# Nanobody mutations against a Terasakiella response regulator

The target is a response regulator transcription factor from Terasakiella sp. A23, possibly a single domain of it.

Target sequence: MIRPRILIVEDTQSIRMMAASIVETLGGKVVGVANDGIEAEEKFLKHKPDLTLLDIEMPNRNGIDTLSTLLNIQGDAKIVMLTAVGDISVAERCIRLGACGYLMKDFQSPEFKDGLKQLLDTA

Starting nanobody, numbered sequentially rather than by an antibody scheme: QVQLQESGGGLVQPGGSLRLSCAASGSISSSYVMGWYRQAPGKQRELVAAISSSGDTNYADSVKGRFTISRDNAKNTVYLQMNSLKPEDTAVYYCTAQDLFRVRRYWGQGTQVTVSS

Co-folded model of the target and the binder:
């Protein structure tokens, strides 16, 4: 079975490393990491990932603008939004813009692990 | 489990109108974002329009002002009114539903829209 290729976009290094560890444990392959939207665009073009985990709350270029940019490059891109805040109106907006998922950054929760595993199995 | 059934596609002349319908059944919650994607031959599938359960919408730039999405929550049905159709709108149109708390996007089987003089 081919391991899905994952790009992680997150401005906080410790969170980025934790997300990468969990992706690898659950059977994905982290092919790139980015700390902002500009780097995310570069890494997305370079690596052509199967799935992108994208932090909403990035300080320089917010995750929603980055979502739109990546979908403009590849309209069927699979992008899952990550957030520390469970704002349902933000989640609805991301899905309306074309995100394929929305996960809380509660990495120890079964909800996060189950959701990520499902995404990896269906990427 | 969510099942989606599209209807209303067909052949229409440029400048004409069609109304697509998509009925959702199964384990539907009020948290679903429903919408329409389309795929023309040789092109990637693209978002056309989406609508939240509260009625907030998003449209692709190529259809703004011509297409209107709406939903009837009592019937779990979403509609796409397509006006001023152009040959470039020719595609298979897919209904979608996305649960905010699950990472699965459900797809209908698609309905063909052909705009031809």

All structures here are predicted, and every outcome comes from scoring those models, not from measurement.

## 1. Val33 to Ala

What follows from mutating the binder's Val33 to Ala in CDR1?

Result: The mutation is predicted to be deleterious. Val33 rests against target Ile95 and Arg96, whereas the Ala design cannot be placed reliably. The branched side chain probably supplies nonpolar contact that a methyl group cannot.

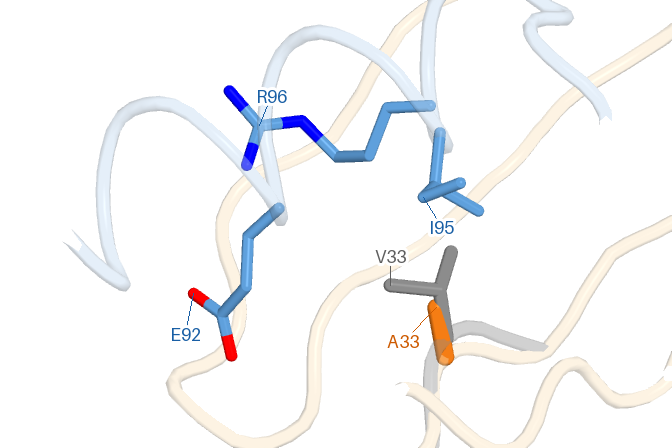
Val33 to Ala, overlaid on the earlier pose near target Glu92, Ile95 and Arg96, with the old side chain gray, the new one orange and target residues blue. Here and below, any dashes link polar atoms that lie close in one sampled model; only those that persist from model to model count as bonds in the text.

## 2. Asn58 to Glu

How does mutating Asn58 to Glu in the binder's CDR2 affect the design?

Result: It is inferior by the score. Asn58 lies against target Arg96 and hydrogen bonds to its backbone. With Glu the binding position is uncertain. An acid would seem to suit arginine, so the extra length may be at fault.

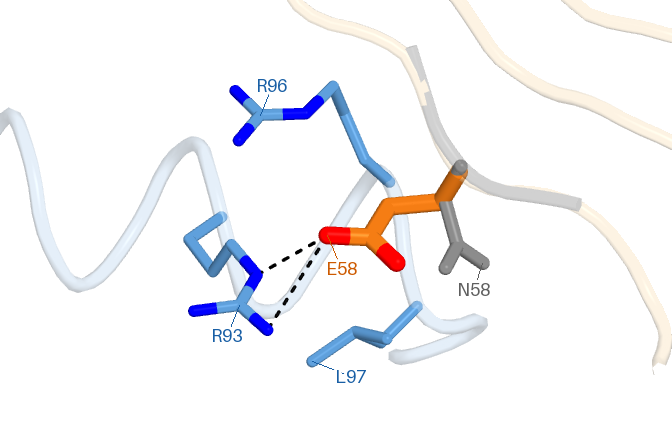
Asn58 to Glu, with target Arg93, Arg96 and Leu97.

## 3. Ser52 to His

What is the effect of mutating Ser52 to His, also in CDR2?

Result: The prediction is deleterious. The small Ser sits against target Glu92, and the His design yields no dependable pose. A ring may be too bulky here.

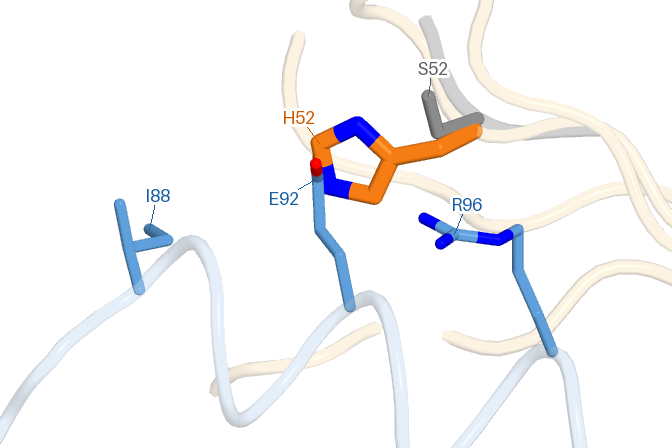
Ser52 to His, overlaid on the earlier pose near target Ile88, Glu92 and Arg96.

## 4. Val103 to Gly

How does the binder fare with Val103 to Gly in CDR3?

Result: This design scores as inferior. Val103 contacts target Gln118 and Leu119 on a helix, while the Gly model is too uncertain to interpret. Removing the side chain presumably sacrifices hydrophobic contact and may loosen the loop.

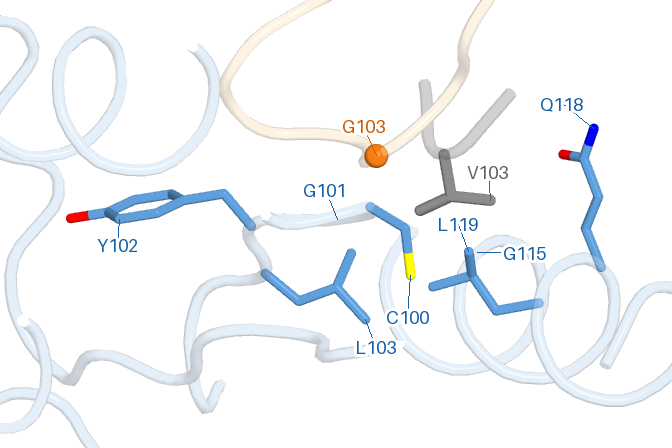
Val103 to Gly, with target Cys100 through Leu103, Gly115, Gln118 and Leu119.

## 5. Asn58 to Asp

What happens with the binder mutation Asn58 to Asp?

Result: It is predicted to be beneficial, and this design becomes the current lead. The hydrogen bond to the backbone of target Arg96 gives way to salt bridges with Arg93 and Arg96, and Asp also lies against Arg96 and Leu97. Since Glu carries the same charge yet scores below Asn, the gain probably needs both negative charge and a short reach.

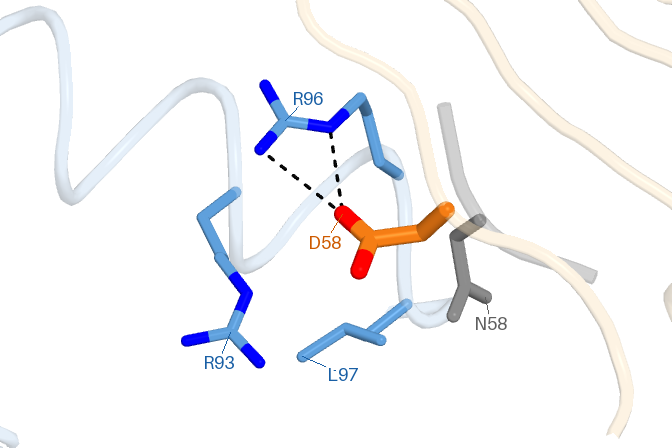
Asn58 to Asp, with target Arg93, Arg96 and Leu97.

## 6. Arg105 to Gln

How does Arg105 to Gln in CDR3 compare with the current lead?

Result: By the score, it is inferior. Arg105 hydrogen bonds to the backbone of target Gly98 and Ala99, whereas Gln only grazes Cys100. The shorter, uncharged side chain apparently cannot replace arginine as a donor to this loop's carbonyls.

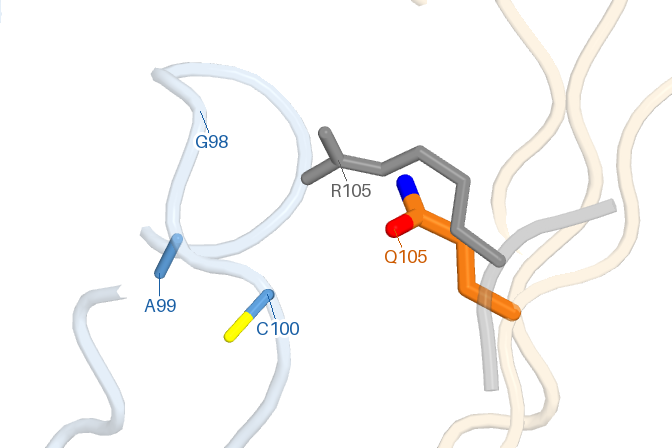
Arg105 to Gln, with target Gly98, Ala99 and Cys100.

## 7. Leu100 to Ile

What does mutating Leu100 to Ile in CDR3 do?

Result: The design is superior by the score and takes over as the current lead, retaining Asp58. Both side chains contact target Ala91 and Glu92, but Ile meets Ile95 where Leu meets Tyr102. As the two are isomers, the gain likely reflects shape, with branching nearer the backbone suiting this helix face.

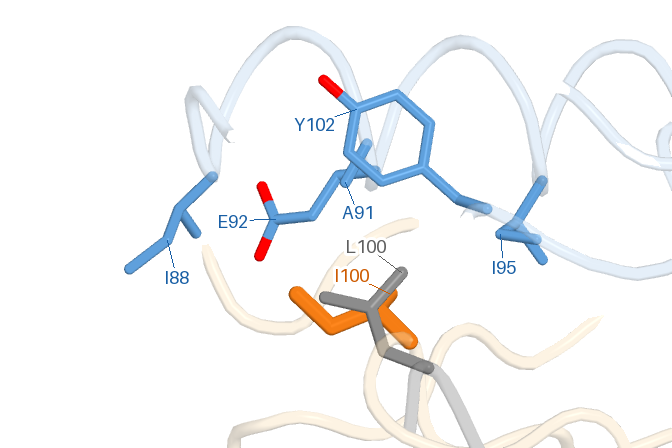
Leu100 to Ile, with target Ile88, Ala91, Glu92, Ile95 and Tyr102.

## 8. Asp58 to Phe

What comes of mutating the binder's Asp58 to Phe?

Result: The mutation is predicted to be strongly deleterious. Asp forms a salt bridge with target Arg96 and nestles against it and Leu97. The Phe design has no trustworthy placement. Losing the charge while adding bulk plausibly explains this, consistent with a preference for a short acid.

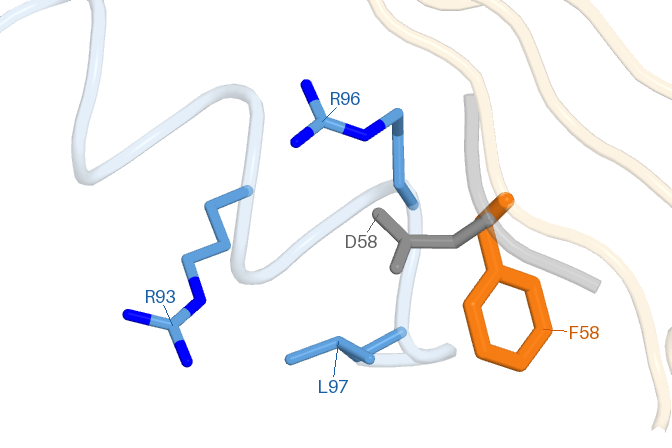
Asp58 to Phe, with target Arg93, Arg96 and Leu97.

## 9. Val103 to Phe

How does the binder respond to Val103 to Phe?

Result: A beneficial effect is predicted, so Phe103 joins Asp58 and Ile100 in the current lead. The ring keeps valine's contacts with target Gly115, Gln118 and Leu119 and extends to Gly101 and Leu103. It seems to fill space between helix and strand. That apparently outweighs the lost packing of binder Asp58 against target Arg96, and of binder Arg105 against target Cys100.

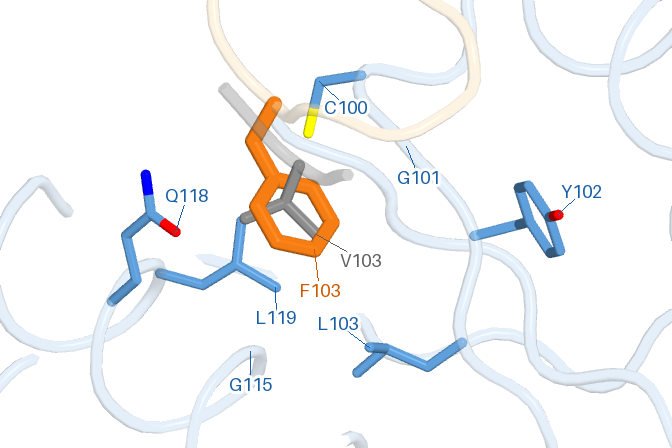
Val103 to Phe, with target Cys100 through Leu103, Gly115, Gln118 and Leu119.

## 10. Gln98 to His

What is the outcome of Gln98 to His in CDR3?

Result: The design is inferior to the current lead by the score. Like Gln, His touches target Ile95 and hydrogen bonds to the Cys100 backbone, and it adds packing against Cys100. Meanwhile, binder Arg105 trades its backbone hydrogen bond with target Gly98 for one with Ile95. That shift may be costly, but the contacts give no clear explanation.

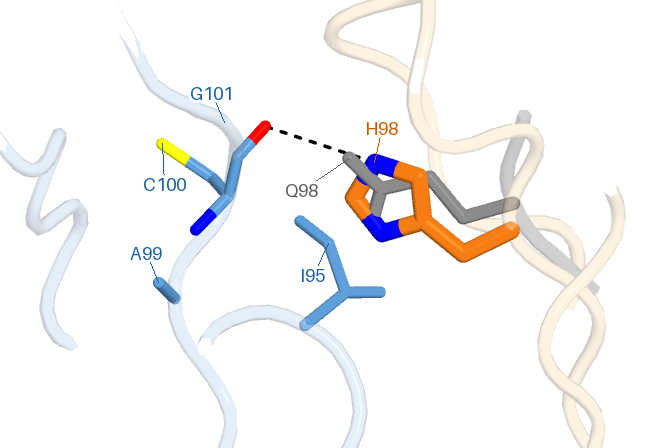
Gln98 to His, with target Ile95, Ala99, Cys100 and Gly101.

## 11. Thr57 to Ala

How does Thr57 to Ala in CDR2 score?

Result: It is predicted to be neutral, and the current lead keeps Thr. Either residue merely brushes target Arg96, suggesting that this side chain contributes little. Elsewhere, binder Asp56 is no longer close to the like-charged target Glu92, and binder Phe103 loses contact with target Gln118.

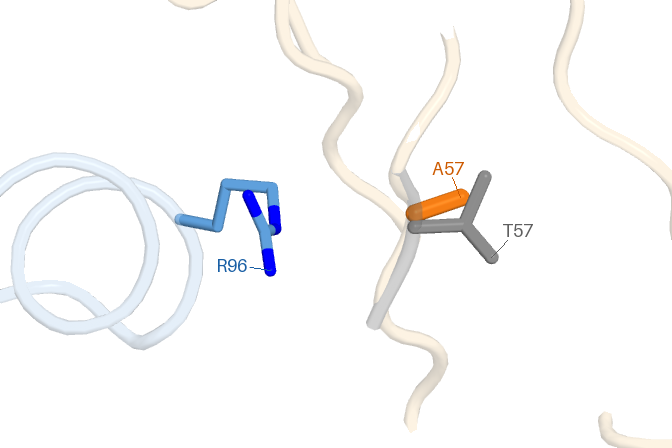
Thr57 to Ala, with target Arg96.

## 12. Ile100 to Asn

What results from the binder mutation Ile100 to Asn?

Result: A deleterious effect is predicted. In the current lead, Ile100 touches target Ile88, Glu92 and Ile95; Asn keeps only Ile95 and picks up Tyr102. Other contacts shift too: binder Phe101 leaves target Ile88, binder Gln44 leaves target Gln74, and the backbone of binder Arg102 gains a hydrogen bond to target Gln118. A polar amide probably suits this greasy patch poorly.

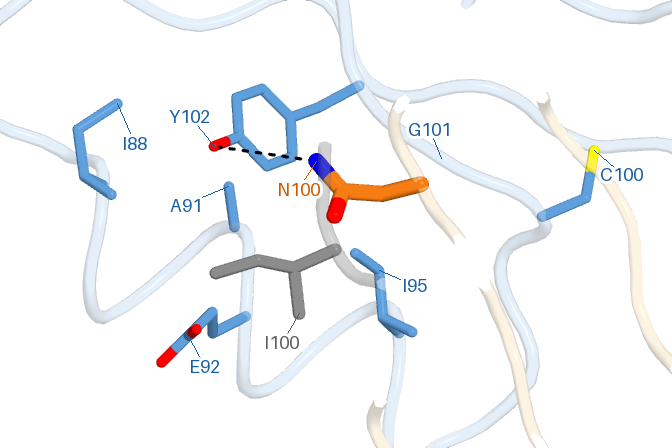
Ile100 to Asn, with target Ile88, Ala91, Glu92, Ile95 and Cys100 through Tyr102.

## 13. Met34 to Leu

What happens when Met34 to Leu is introduced in CDR1?

Result: The score is essentially unchanged, and Met stays. Neither side chain makes lasting contact with the target. This position usually points into the nanobody core, where a similar hydrophobic residue can often substitute.

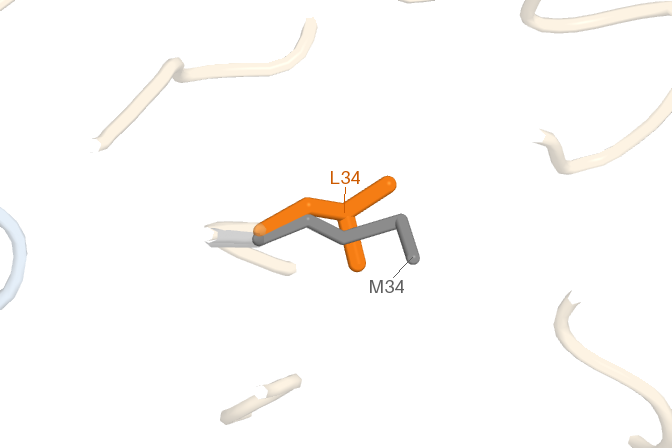
Met34 to Leu, with no target residue near enough to draw.

## 14. Asp56 to Tyr

How does mutating Asp56 to Tyr in CDR2 play out?

Result: The design is far inferior by the score. Asp56 sits near target Glu92, a potentially repulsive pairing, while Tyr only skims Glu92 and Arg96. Binder Ser52 loses its hydrogen bond to target Arg96. Binder Asp58 gains packing against Arg96 but loses its salt bridge to target Arg93. Disturbing this polar network likely costs more than relieving the repulsion gains.

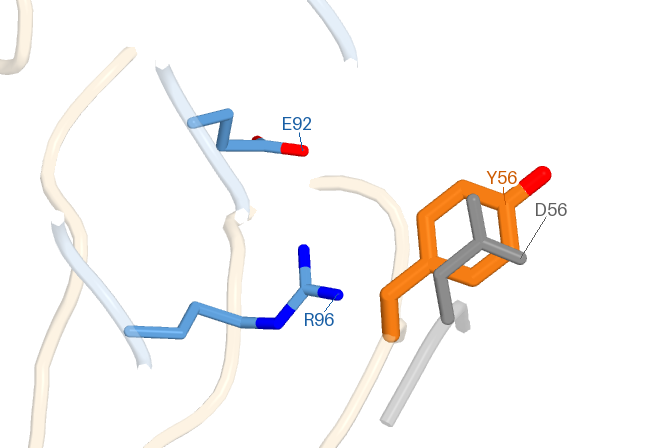
Asp56 to Tyr, with target Glu92 and Arg96.

## 15. Phe103 to Leu

What does the binder mutation Phe103 to Leu bring?

Result: It is predicted to be deleterious. The new side chain still meets target Gly101, Gly115 and Leu119 but no longer reaches the target's Leu103 or Gln118. Binder Asp58 regains packing against target Arg96. Together with the Gly and Val designs, this suggests that the site favors the breadth of an aromatic ring.

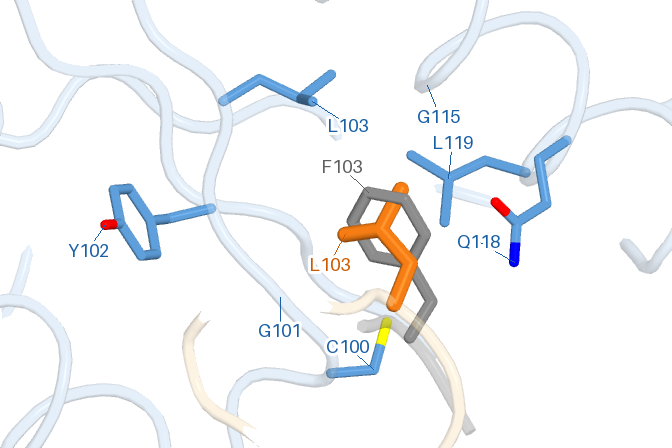
Phe103 to Leu, with target Cys100 through Leu103, Gly115, Gln118 and Leu119.

## 16. Ser29 to Gly

How does Ser29 to Gly in CDR1 compare with the current lead?

Result: The prediction is neutral, so Ser remains. Neither residue consistently touches the target. Binder Phe101 gains contact with target Tyr102 and binder Gln98 loses contact with target Ile95, with little net effect.

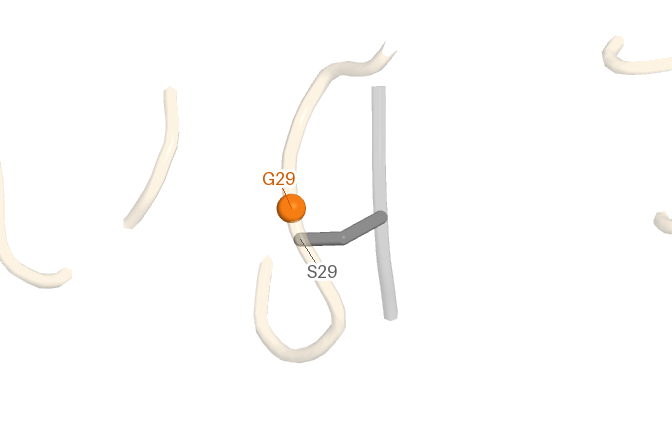
Ser29 to Gly, with no target residue near enough to draw.

## What the predictions favor

The best design combines Asn58 to Asp, Leu100 to Ile and Val103 to Phe. It is far superior to the start by the score, and its interface is predicted with confidence.

Final sequence: QVQLQESGGGLVQPGGSLRLSCAASGSISSSYVMGWYRQAPGKQRELVAAISSSGDTDYADSVKGRFTISRDNAKNTVYLQMNSLKPEDTAVYYCTAQDIFRFRRYWGQGTQVTVSS

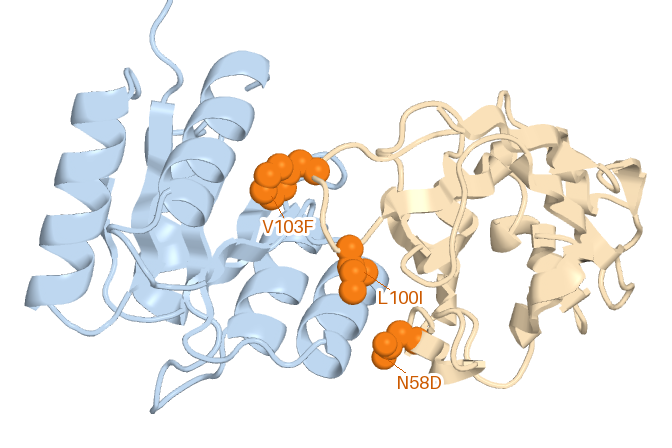
The final complex, with the target pale blue, the binder pale orange and side chains that differ from the start as orange spheres.

Along the target helix spanning Ile88 to Leu97, the predictions favor both charge pairing and nonpolar packing. Target Arg93 and Arg96 call for a short acid at binder position 58, supported by a small hydrogen bonding Ser at 52. The nonpolar surface around target Ile88 and Ile95 suits binder Ile100 and Val33. Binder Phe101, Ala50 and Leu47 also touch this helix, though they remain untested, as does Gln44, which hydrogen bonds to the backbone of target Ile73 and Gly75.

The target backbone from Gly98 to Cys100 favors the hydrogen bonding side chains of binder Arg105 and Gln98. The space between target Leu103 and Leu119 favors an aromatic ring at binder position 103.

Binder positions 29, 34 and 57 appear indifferent to the mild mutations tried. The predictions argue against rings at binder positions 52, 56, 58 and 98, a longer acid at 58, a polar amide at 100, and smaller side chains at 33, 103 and 105.